# Matching a minibinder to a DUF1934 domain

A protein built from β-strands can offer a partner greasy side chains, charged groups and backbone hydrogen bonds within a small area. The chemical problem is to cover the nonpolar surface without leaving polar groups stripped of water and unpaired. Here the target is a DUF1934 domain-containing protein from Stomatobaculum, and its partner is an 86-residue helical minibinder.

Target sequence: MTEDVLVTISGKHLIGGESESEDVELLVPGTYRCTDEGIHEIVYEEPAEEESFGTKNTLRIDGSSMRIEKRGGCTAELCFLNSAERTRCNYRTPYGTFLIGISTSDFRVTVTENCITAELIYAMDVGDAFLKDCEMKVEVRAREGMPDEI

Starting binder sequence: SKRKRKELEDFKEFLEKVKKKAEEEGNEKFARRIEKMIKAAEKALEDPELSVKYVFQQGGFQLYFETLAYALQNGIDISDVPILVN

This is the structural model for those sequences.
Amino acid sequence: MTEDVLVTISGKHLIGGESESEDVELLVPGTYRCTDEGIHEIVYEEPAEEESFGTKNTLRIDGSSMRIEKRGGCTAELCFLNSAERTRCNYRTPYGTFLIGISTSDFRVTVTENCITAELIYAMDVGDAFLKDCEMKVEVRAREGMPDEI
Amino acid sequence: SKRKRKELEDFKEFLEKVKKKAEEEGNEKFARRIEKMIKAAEKALEDPELSVKYVFQQGGFQLYFETLAYALQNGIDISDVPILVN
Repeated sequence: MTEDVLVTISGKHLIGGESESEDVELLVPGTYRCTDEGIHEIVYEEPAEEESFGTKNTLRIDGSSMRIEKRGGCTAELCFLNSAERTRCNYRTPYGTFLIGISTSDFRVTVTENCITAELIYAMDVGDAFLKDCEMKVEVRAREGMPDEI
Repeated sequence: SKRKRKELEDFKEFLEKVKKKAEEEGNEKFARRIEKMIKAAEKALEDPELSVKYVFQQGGFQLYFETLAYALQNGIDISDVPILVN
């Protein structure tokens, strides 16, 4: 994996047990490193609208979990654990803080020389409302133009 | 598809409720930011190549979560709002 990467995050809603083909939600450049503990760490920024600050995201992936730390326009740490146990996140915005519960029911990570893919199914609850089940795919790909690909 | 159209219509309706509440409370800058997503949703409803993704691109995920927080604080139903995490 190169230090410069392309991050693709896409999601689908699971309606009635069927998945719909959904849009790619985010495609952004990022910076990759692997920690001494073997954790894949990716930093990327979400685009900001004119009147707000962007949000820096730190994505941490291992064989059993994915964590997304958000700093800037919002502040949060979202934890997707391959155990179906509900994790909790305080999501801070300028308009208040709310609690997100995340229950991850399926989690797979594939690591190749030039690509890391995390695929998961999760359910989210917000403010005591249960929101729909979702499928998410995260792809971290080595960027075109590194010397060994020319 | 009819499901994508329904999802867009539900999201637009949610955004209109949040905008109306923001206007009632004098949050005019926030209301204008939400209106940008509402107009994007209207365009996506008229163009079959556009989807809820286009709406998020106009407001960003930060505005999306701000509208959820505001809705929760004001008792606006969020059960039909699409959820995206990134």

Every binding verdict comes from a prediction of the interface, so structures and outcomes alike are computed, not measured. All mutations are in the binder, and each variant is made from, and compared with, the best design so far.

## p.Arg3Trp and p.Ile83Arg

What would you expect p.Arg3Trp with p.Ile83Arg to do to binding, if anything?

Prediction: Probably weaken it, so both are dropped. In the starting binder, Arg3 of helix 1 forms a salt bridge with target Glu20, while Ile83, in the C-terminal tail, touches target Leu131 and Cys134. The variant cannot be placed reliably. Losing the ion pair or putting a charge among nonpolar groups could each be responsible.

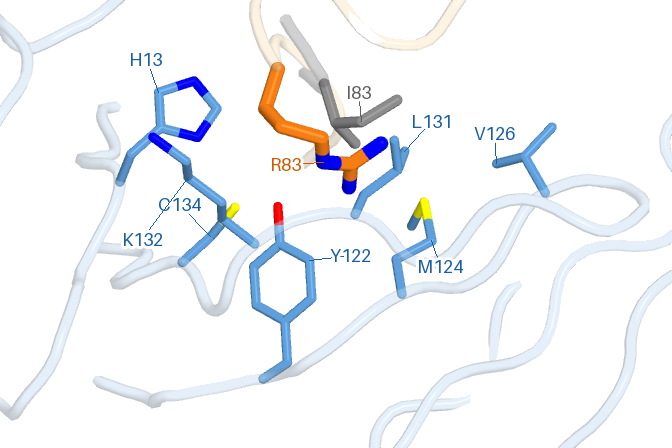
The p.Ile83Arg site, with the old side chain gray, the new one orange and target residues, including His13, Leu131 and Cys134, blue. The close-ups each come from a single predicted structure, whose polar contacts are dashed; some don't hold up in repeat predictions, and the text doesn't count them.

## p.Lys53Arg

Is the p.Lys53Arg variant expected to keep, gain or lose binding?

Prediction: Likely to keep it. On binder helix 3, either side chain lies against target Asp23 and Val24. With charge and partners preserved, a tie is understandable, and the starting design stays.

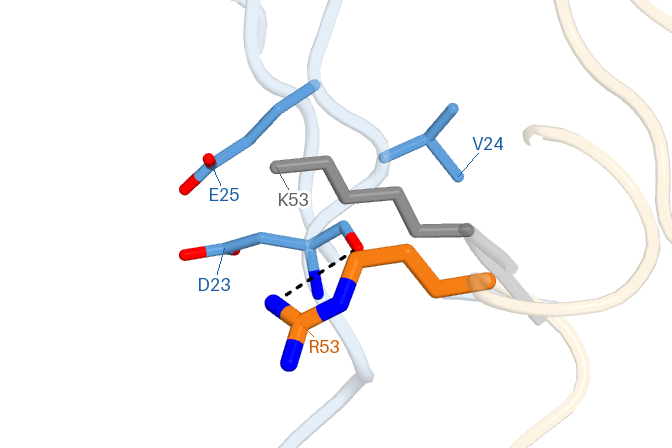
The p.Lys53Arg site beside target Asp23, Val24 and Glu25.

## p.Glu7Lys and p.Phe30Arg

Which word fits predicted binding after p.Glu7Lys with p.Phe30Arg: stronger or weaker?

Prediction: Far weaker, and neither is kept. Binder Glu7 only grazes target His13 and Glu22, whereas Phe30, on binder helix 2, rests against target Tyr95. Losing that aromatic contact is a plausible cause, but the mutations come together and yield no dependable model of the complex.

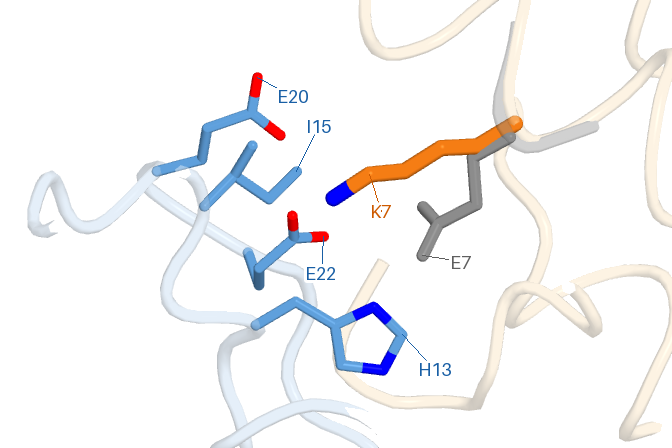
The p.Glu7Lys site, with the variant laid onto the earlier design's pose, near target His13, Glu20 and Glu22.

## p.Glu7Asp

Does p.Glu7Asp give the target a stronger predicted partner than the best design so far?

Prediction: No, an equivalent one, and it is not adopted. The shorter acid on binder helix 1 makes no lasting target contact, but the glutamate apparently has little to lose.

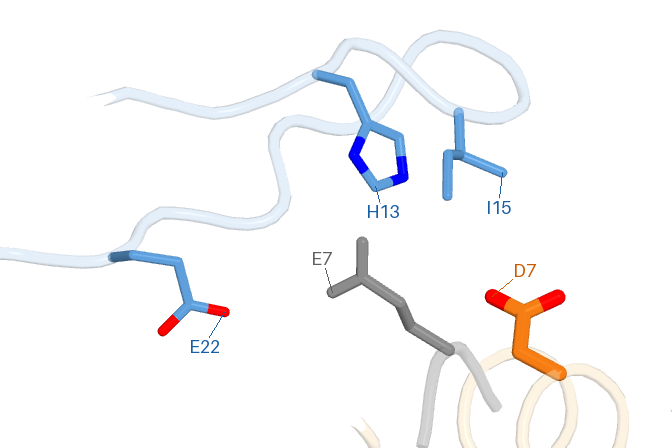
The p.Glu7Asp site near target His13, Ile15 and Glu22.

## p.Glu66Met and p.Asn86Phe

How would you expect p.Glu66Met with p.Asn86Phe to affect binding?

Prediction: Probably not at all, so the starting design stays. On binder helix 4, Met66 keeps target Pro94 and Tyr95 as neighbors and trades Thr93 for Cys74. At the binder's end, Asn86 touches only target Ile9, while Phe86 adds target Ser10, Gly11 and Met136 and a backbone hydrogen bond to Lys70. The two mutations may be neutral or may cancel.

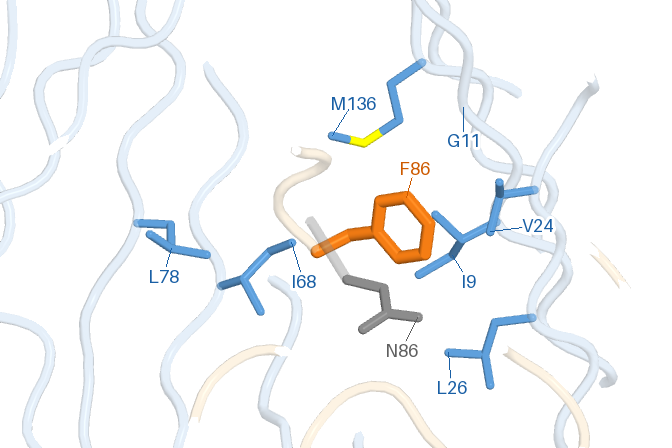
The p.Asn86Phe site among target Ile9, Gly11 and Met136.

## p.Arg3Lys

Should we expect the p.Arg3Lys variant to keep, gain or lose binding?

Prediction: Likely to keep it, and Arg3 stays. Binder Lys3 gives up the salt bridge to target Glu20, but touches target Glu18 and hydrogen-bonds to the backbone of Gly16. One polar contact seems to substitute for another.

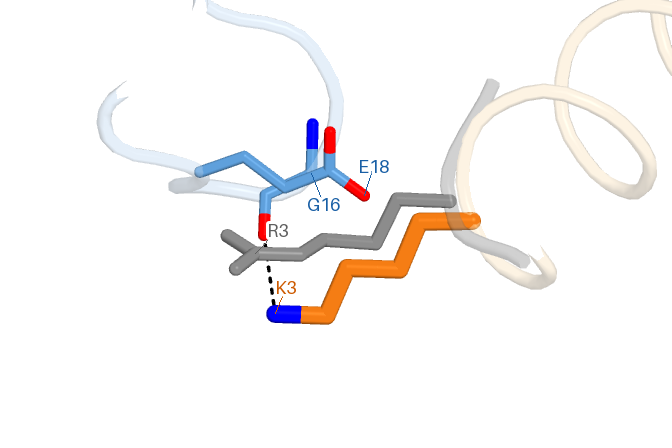
The p.Arg3Lys site, with the old binder laid onto the new pose, near target Gly16 and Glu18.

## p.Phe30Leu and p.Ala69Ser

Is predicted binding stronger or weaker with p.Phe30Leu and p.Ala69Ser?

Prediction: Far weaker, and both are discarded. Leucine removes the binder's ring beside target Tyr95, and serine adds a hydroxyl where binder Ala69 meets target Thr93 and Phe98. Either could disturb nonpolar packing, but the variant has no trustworthy placement to inspect.

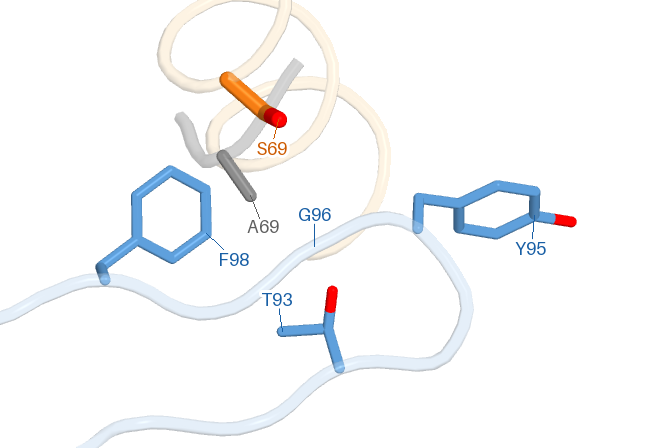
The p.Ala69Ser site facing target Thr93, Tyr95, Gly96 and Phe98.

## p.Asn86Phe

Is p.Asn86Phe alone expected to give the target a stronger partner?

Prediction: Yes, a stronger partner, and it is carried forward. Where asparagine reaches only target Ile9, phenylalanine also meets Ser10 and Met136, and its backbone hydrogen-bonds to target Lys70. The ring probably buries more of these strands' nonpolar surface. This suggests that p.Glu66Met offsets the benefit in the earlier pair.

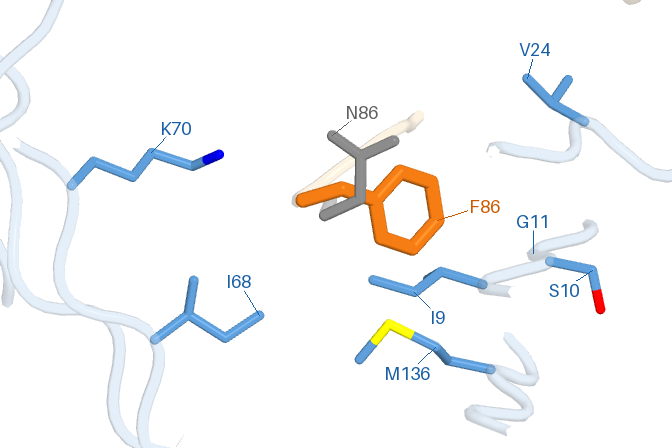
The p.Asn86Phe site with target Ile9, Ser10, Lys70 and Met136.

## p.Arg3Lys and p.Gln62Leu

What effect on binding would you expect from p.Arg3Lys with p.Gln62Leu?

Prediction: Probably a weakening, so neither is kept. Binder Lys3 moves the salt bridge from target Glu20 to Glu18. On helix 4, Leu62 keeps target Gly73 but loses Cys74, and binder Leu68 parts from target Phe98. Since p.Arg3Lys alone is neutral in the starting design, suspicion falls on the leucine.

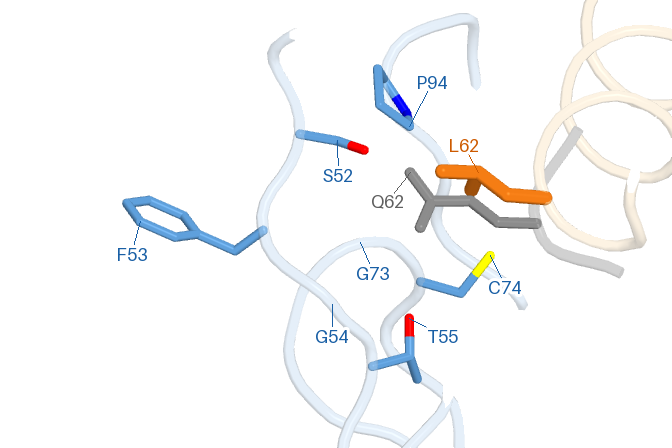
The p.Gln62Leu site near target Gly73, Cys74 and Pro94.

## p.Asn27Asp and p.Ile83Trp

Is the variant with p.Asn27Asp and p.Ile83Trp expected to keep, gain or lose binding?

Prediction: Likely to gain binding, and both are carried forward. Binder loop residue 27 has no persistent target contact before or after. Binder Ile83 lies against target Met124, Leu131 and Lys132; Trp83 meets target His13, Met124 and Cys134, retaining the backbone hydrogen bond to His13. The broad indole may fit this surface better, though this pair cannot assign the credit.

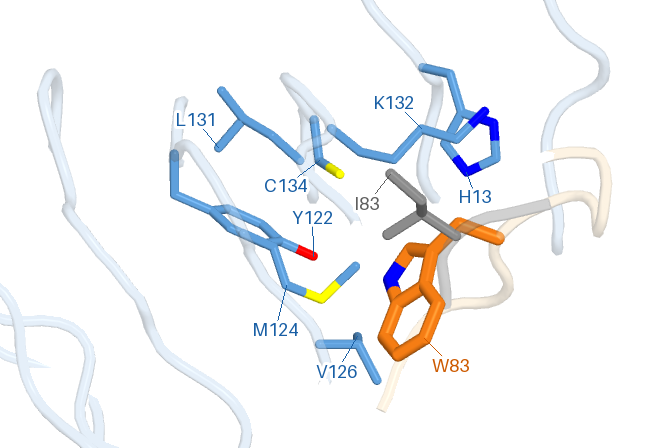
The p.Ile83Trp site among target His13, Met124 and Cys134.

## p.Gln62Pro

Which describes the p.Gln62Pro variant's predicted binding: stronger or weaker?

Prediction: Weaker, so Gln62 stays. Proline loses the contact with target Gly73 and only brushes Glu46 and Pro47. Lacking a backbone amide hydrogen, it may also distort binder helix 4.

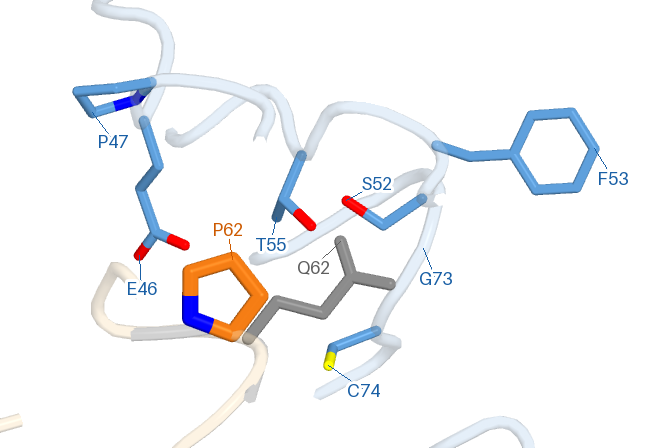
The p.Gln62Pro site near target Glu46, Pro47 and Gly73.

## p.Glu66Ile

Does p.Glu66Ile make a stronger predicted partner than the best design so far?

Prediction: No, a weaker one, and it is dropped. Binder Glu66 touches target Pro94 and Tyr95, to which isoleucine adds Phe53, Cys74 and Thr93. However, binder Phe61, Gln62 and Ala69 lose their respective contacts with target Glu46, Gly73 and Gly96. The branched side chain may gain neighbors at the expense of the helix's overall fit.

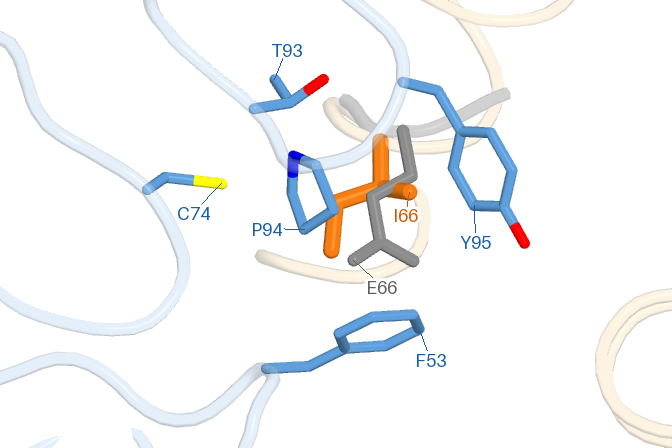
The p.Glu66Ile site with target Phe53, Cys74, Pro94 and Tyr95.

## p.Lys53Arg in a new background

What would you expect p.Lys53Arg to do to binding now, if anything?

Prediction: Probably strengthen it, and it is carried forward. Here binder Lys53 forms a salt bridge with target Glu25. Arginine stays against Glu25 while pairing with target Asp23, perhaps thanks to its longer reach. Elsewhere, binder Asp27 gains a hydrogen bond to target Tyr95, and binder Trp83 leaves target His13. Given the earlier tie, the benefit appears to depend on the surrounding design.

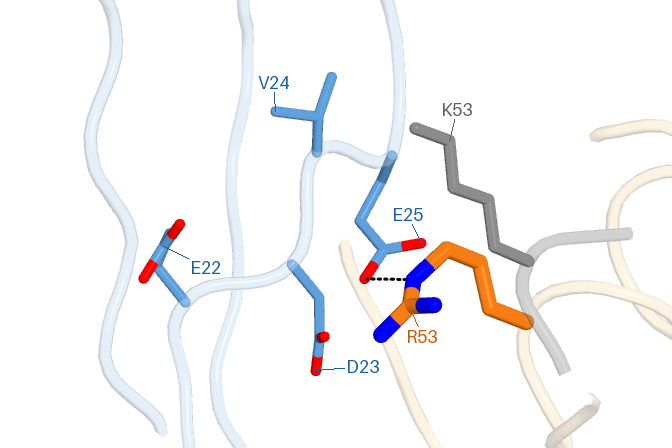
The p.Lys53Arg site beside target Glu22, Asp23 and Glu25.

## p.Trp83Ile

Would you expect the p.Trp83Ile variant to keep, gain or lose binding?

Prediction: Likely to lose binding, so Trp83 stays. Tryptophan spans target Met124, Phe130, Lys132 and Cys134, of which isoleucine retains only Met124. Binder Phe86 also loses its backbone hydrogen bond to target Lys70. This reversal isolates position 83 and suggests that the large ring helps seat the tail.

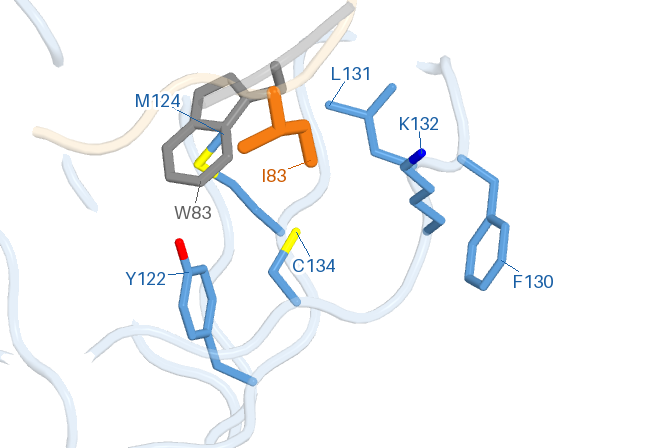
The p.Trp83Ile site among target Met124, Phe130, Lys132 and Cys134.

## p.Val85Leu

Is predicted binding stronger or weaker with p.Val85Leu?

Prediction: Weaker, and it is set aside. Binder Val85 contacts target Ile9, Glu25 and Met136; leucine trades Glu25 for Ser10 and Gly11. Binder Trp83 loses target Cys134, and binder Phe86 loses target Ile102, so the longer side chain may displace its neighbors in the tail.

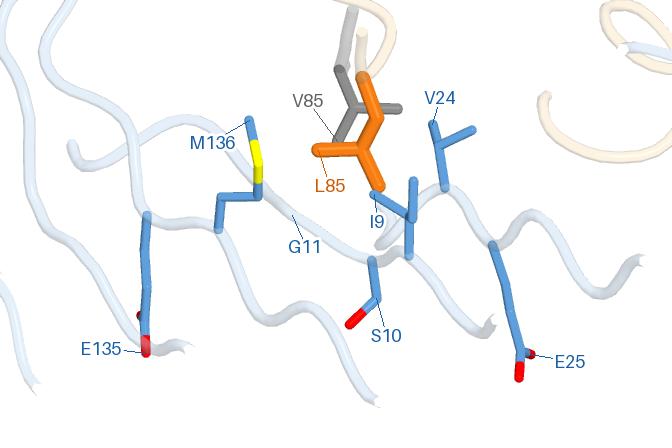
The p.Val85Leu site near target Ile9, Ser10, Gly11 and Met136.

## p.Leu68Ala and p.Phe86Val

Are p.Leu68Ala and p.Phe86Val together expected to give the target a stronger partner?

Prediction: No, a far weaker one, and neither is kept. Shortening binder Leu68 removes its contact with target Phe98. Binder Phe86 by now sits among target Leu78, Phe80, Ile100, Ile102, Tyr122 and Met124. Valine keeps Leu78, Phe80 and the backbone bond to target Lys70 and adds Met136, but loses the rest. Both mutations remove nonpolar bulk, and either may contribute.

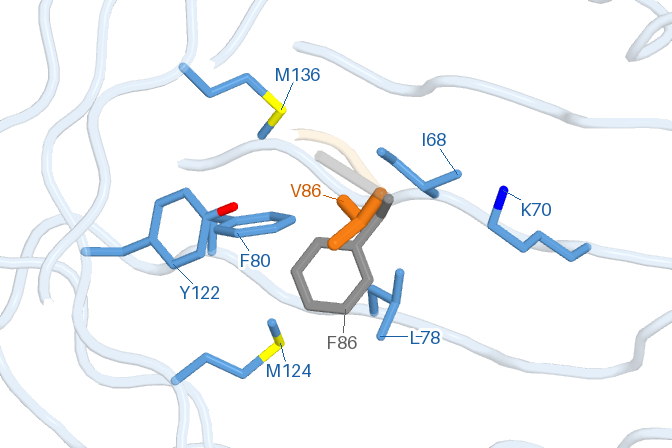
The p.Phe86Val site with target Lys70, Leu78, Phe80 and Tyr122.

## p.Tyr70Ile and p.Val85Lys

What would you expect p.Tyr70Ile with p.Val85Lys to do to binding?

Prediction: Probably weaken it greatly, so both are dropped. On binder helix 4, Ile70 still touches target Tyr95, though without a ring. Binder Lys85 gains a salt bridge with target Glu25 but abandons Ile9 and Met136. The ion pair apparently cannot repay poorer packing at one or both positions.

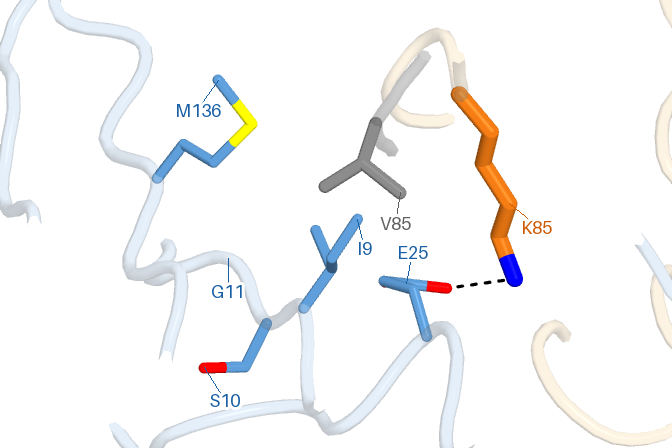
The p.Val85Lys site near target Ile9, Glu25 and Met136.

## p.Ala69Glu

Is the p.Ala69Glu variant expected to keep, gain or lose binding?

Prediction: Likely to lose a great deal, so Ala69 stays. Alanine fits against target Gly96 and Phe98, where a long, charged side chain probably lacks both room and water. Glutamate retains only Phe98, and the binder shifts: its Asp27 and Phe30 leave target Tyr95, and its Arg33 loses a salt bridge with target Glu49.

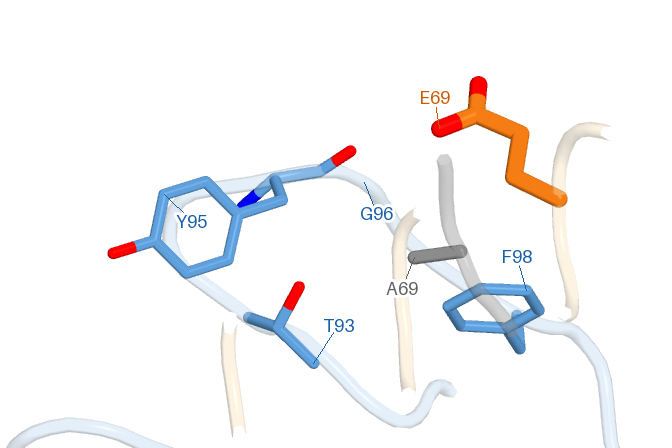
The p.Ala69Glu site facing target Tyr95, Gly96 and Phe98.

## What this target wants from a binder

The best design overall carries p.Asn27Asp, p.Lys53Arg, p.Ile83Trp and p.Asn86Phe. Its predicted binding is far better than the starting design's, and its interface is modelled with confidence.

Final binder sequence: SKRKRKELEDFKEFLEKVKKKAEEEGDEKFARRIEKMIKAAEKALEDPELSVRYVFQQGGFQLYFETLAYALQNGIDISDVPWLVF

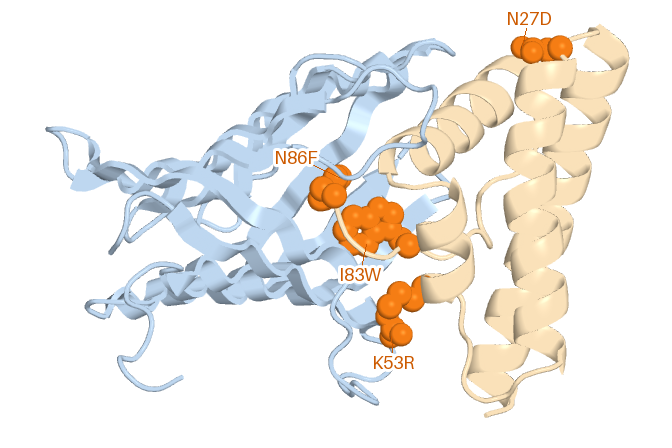
The whole final complex, with the target pale blue, the binder pale orange and the side chains that differ from the start as orange spheres.

The predictions favor large aromatic residues in the binder's tail: Trp83 against target Met124, Phe130 and Cys134, and Phe86 in the nonpolar cluster around target Phe80 and Tyr122. Between them, Val85 is preferred to leucine. Backbone hydrogen bonds also join this tail to target Lys70 and Lys132.

On binder helix 4, they favor small Ala69 over glutamate, Gln62 over proline and Glu66 over isoleucine. Binder Phe30 and Tyr70 beside target Tyr95, and binder Leu68 beside target Phe98, look worth keeping, although that evidence comes only from paired mutations. Binder Arg53 suits target Asp23 and Glu25 once the other retained mutations are present, while binder positions 3 and 7 tolerate the conservative changes tried.

The predictions argue against putting charge at nonpolar contacts, shrinking the aromatic anchors, and adding local contacts at the cost of neighboring ones.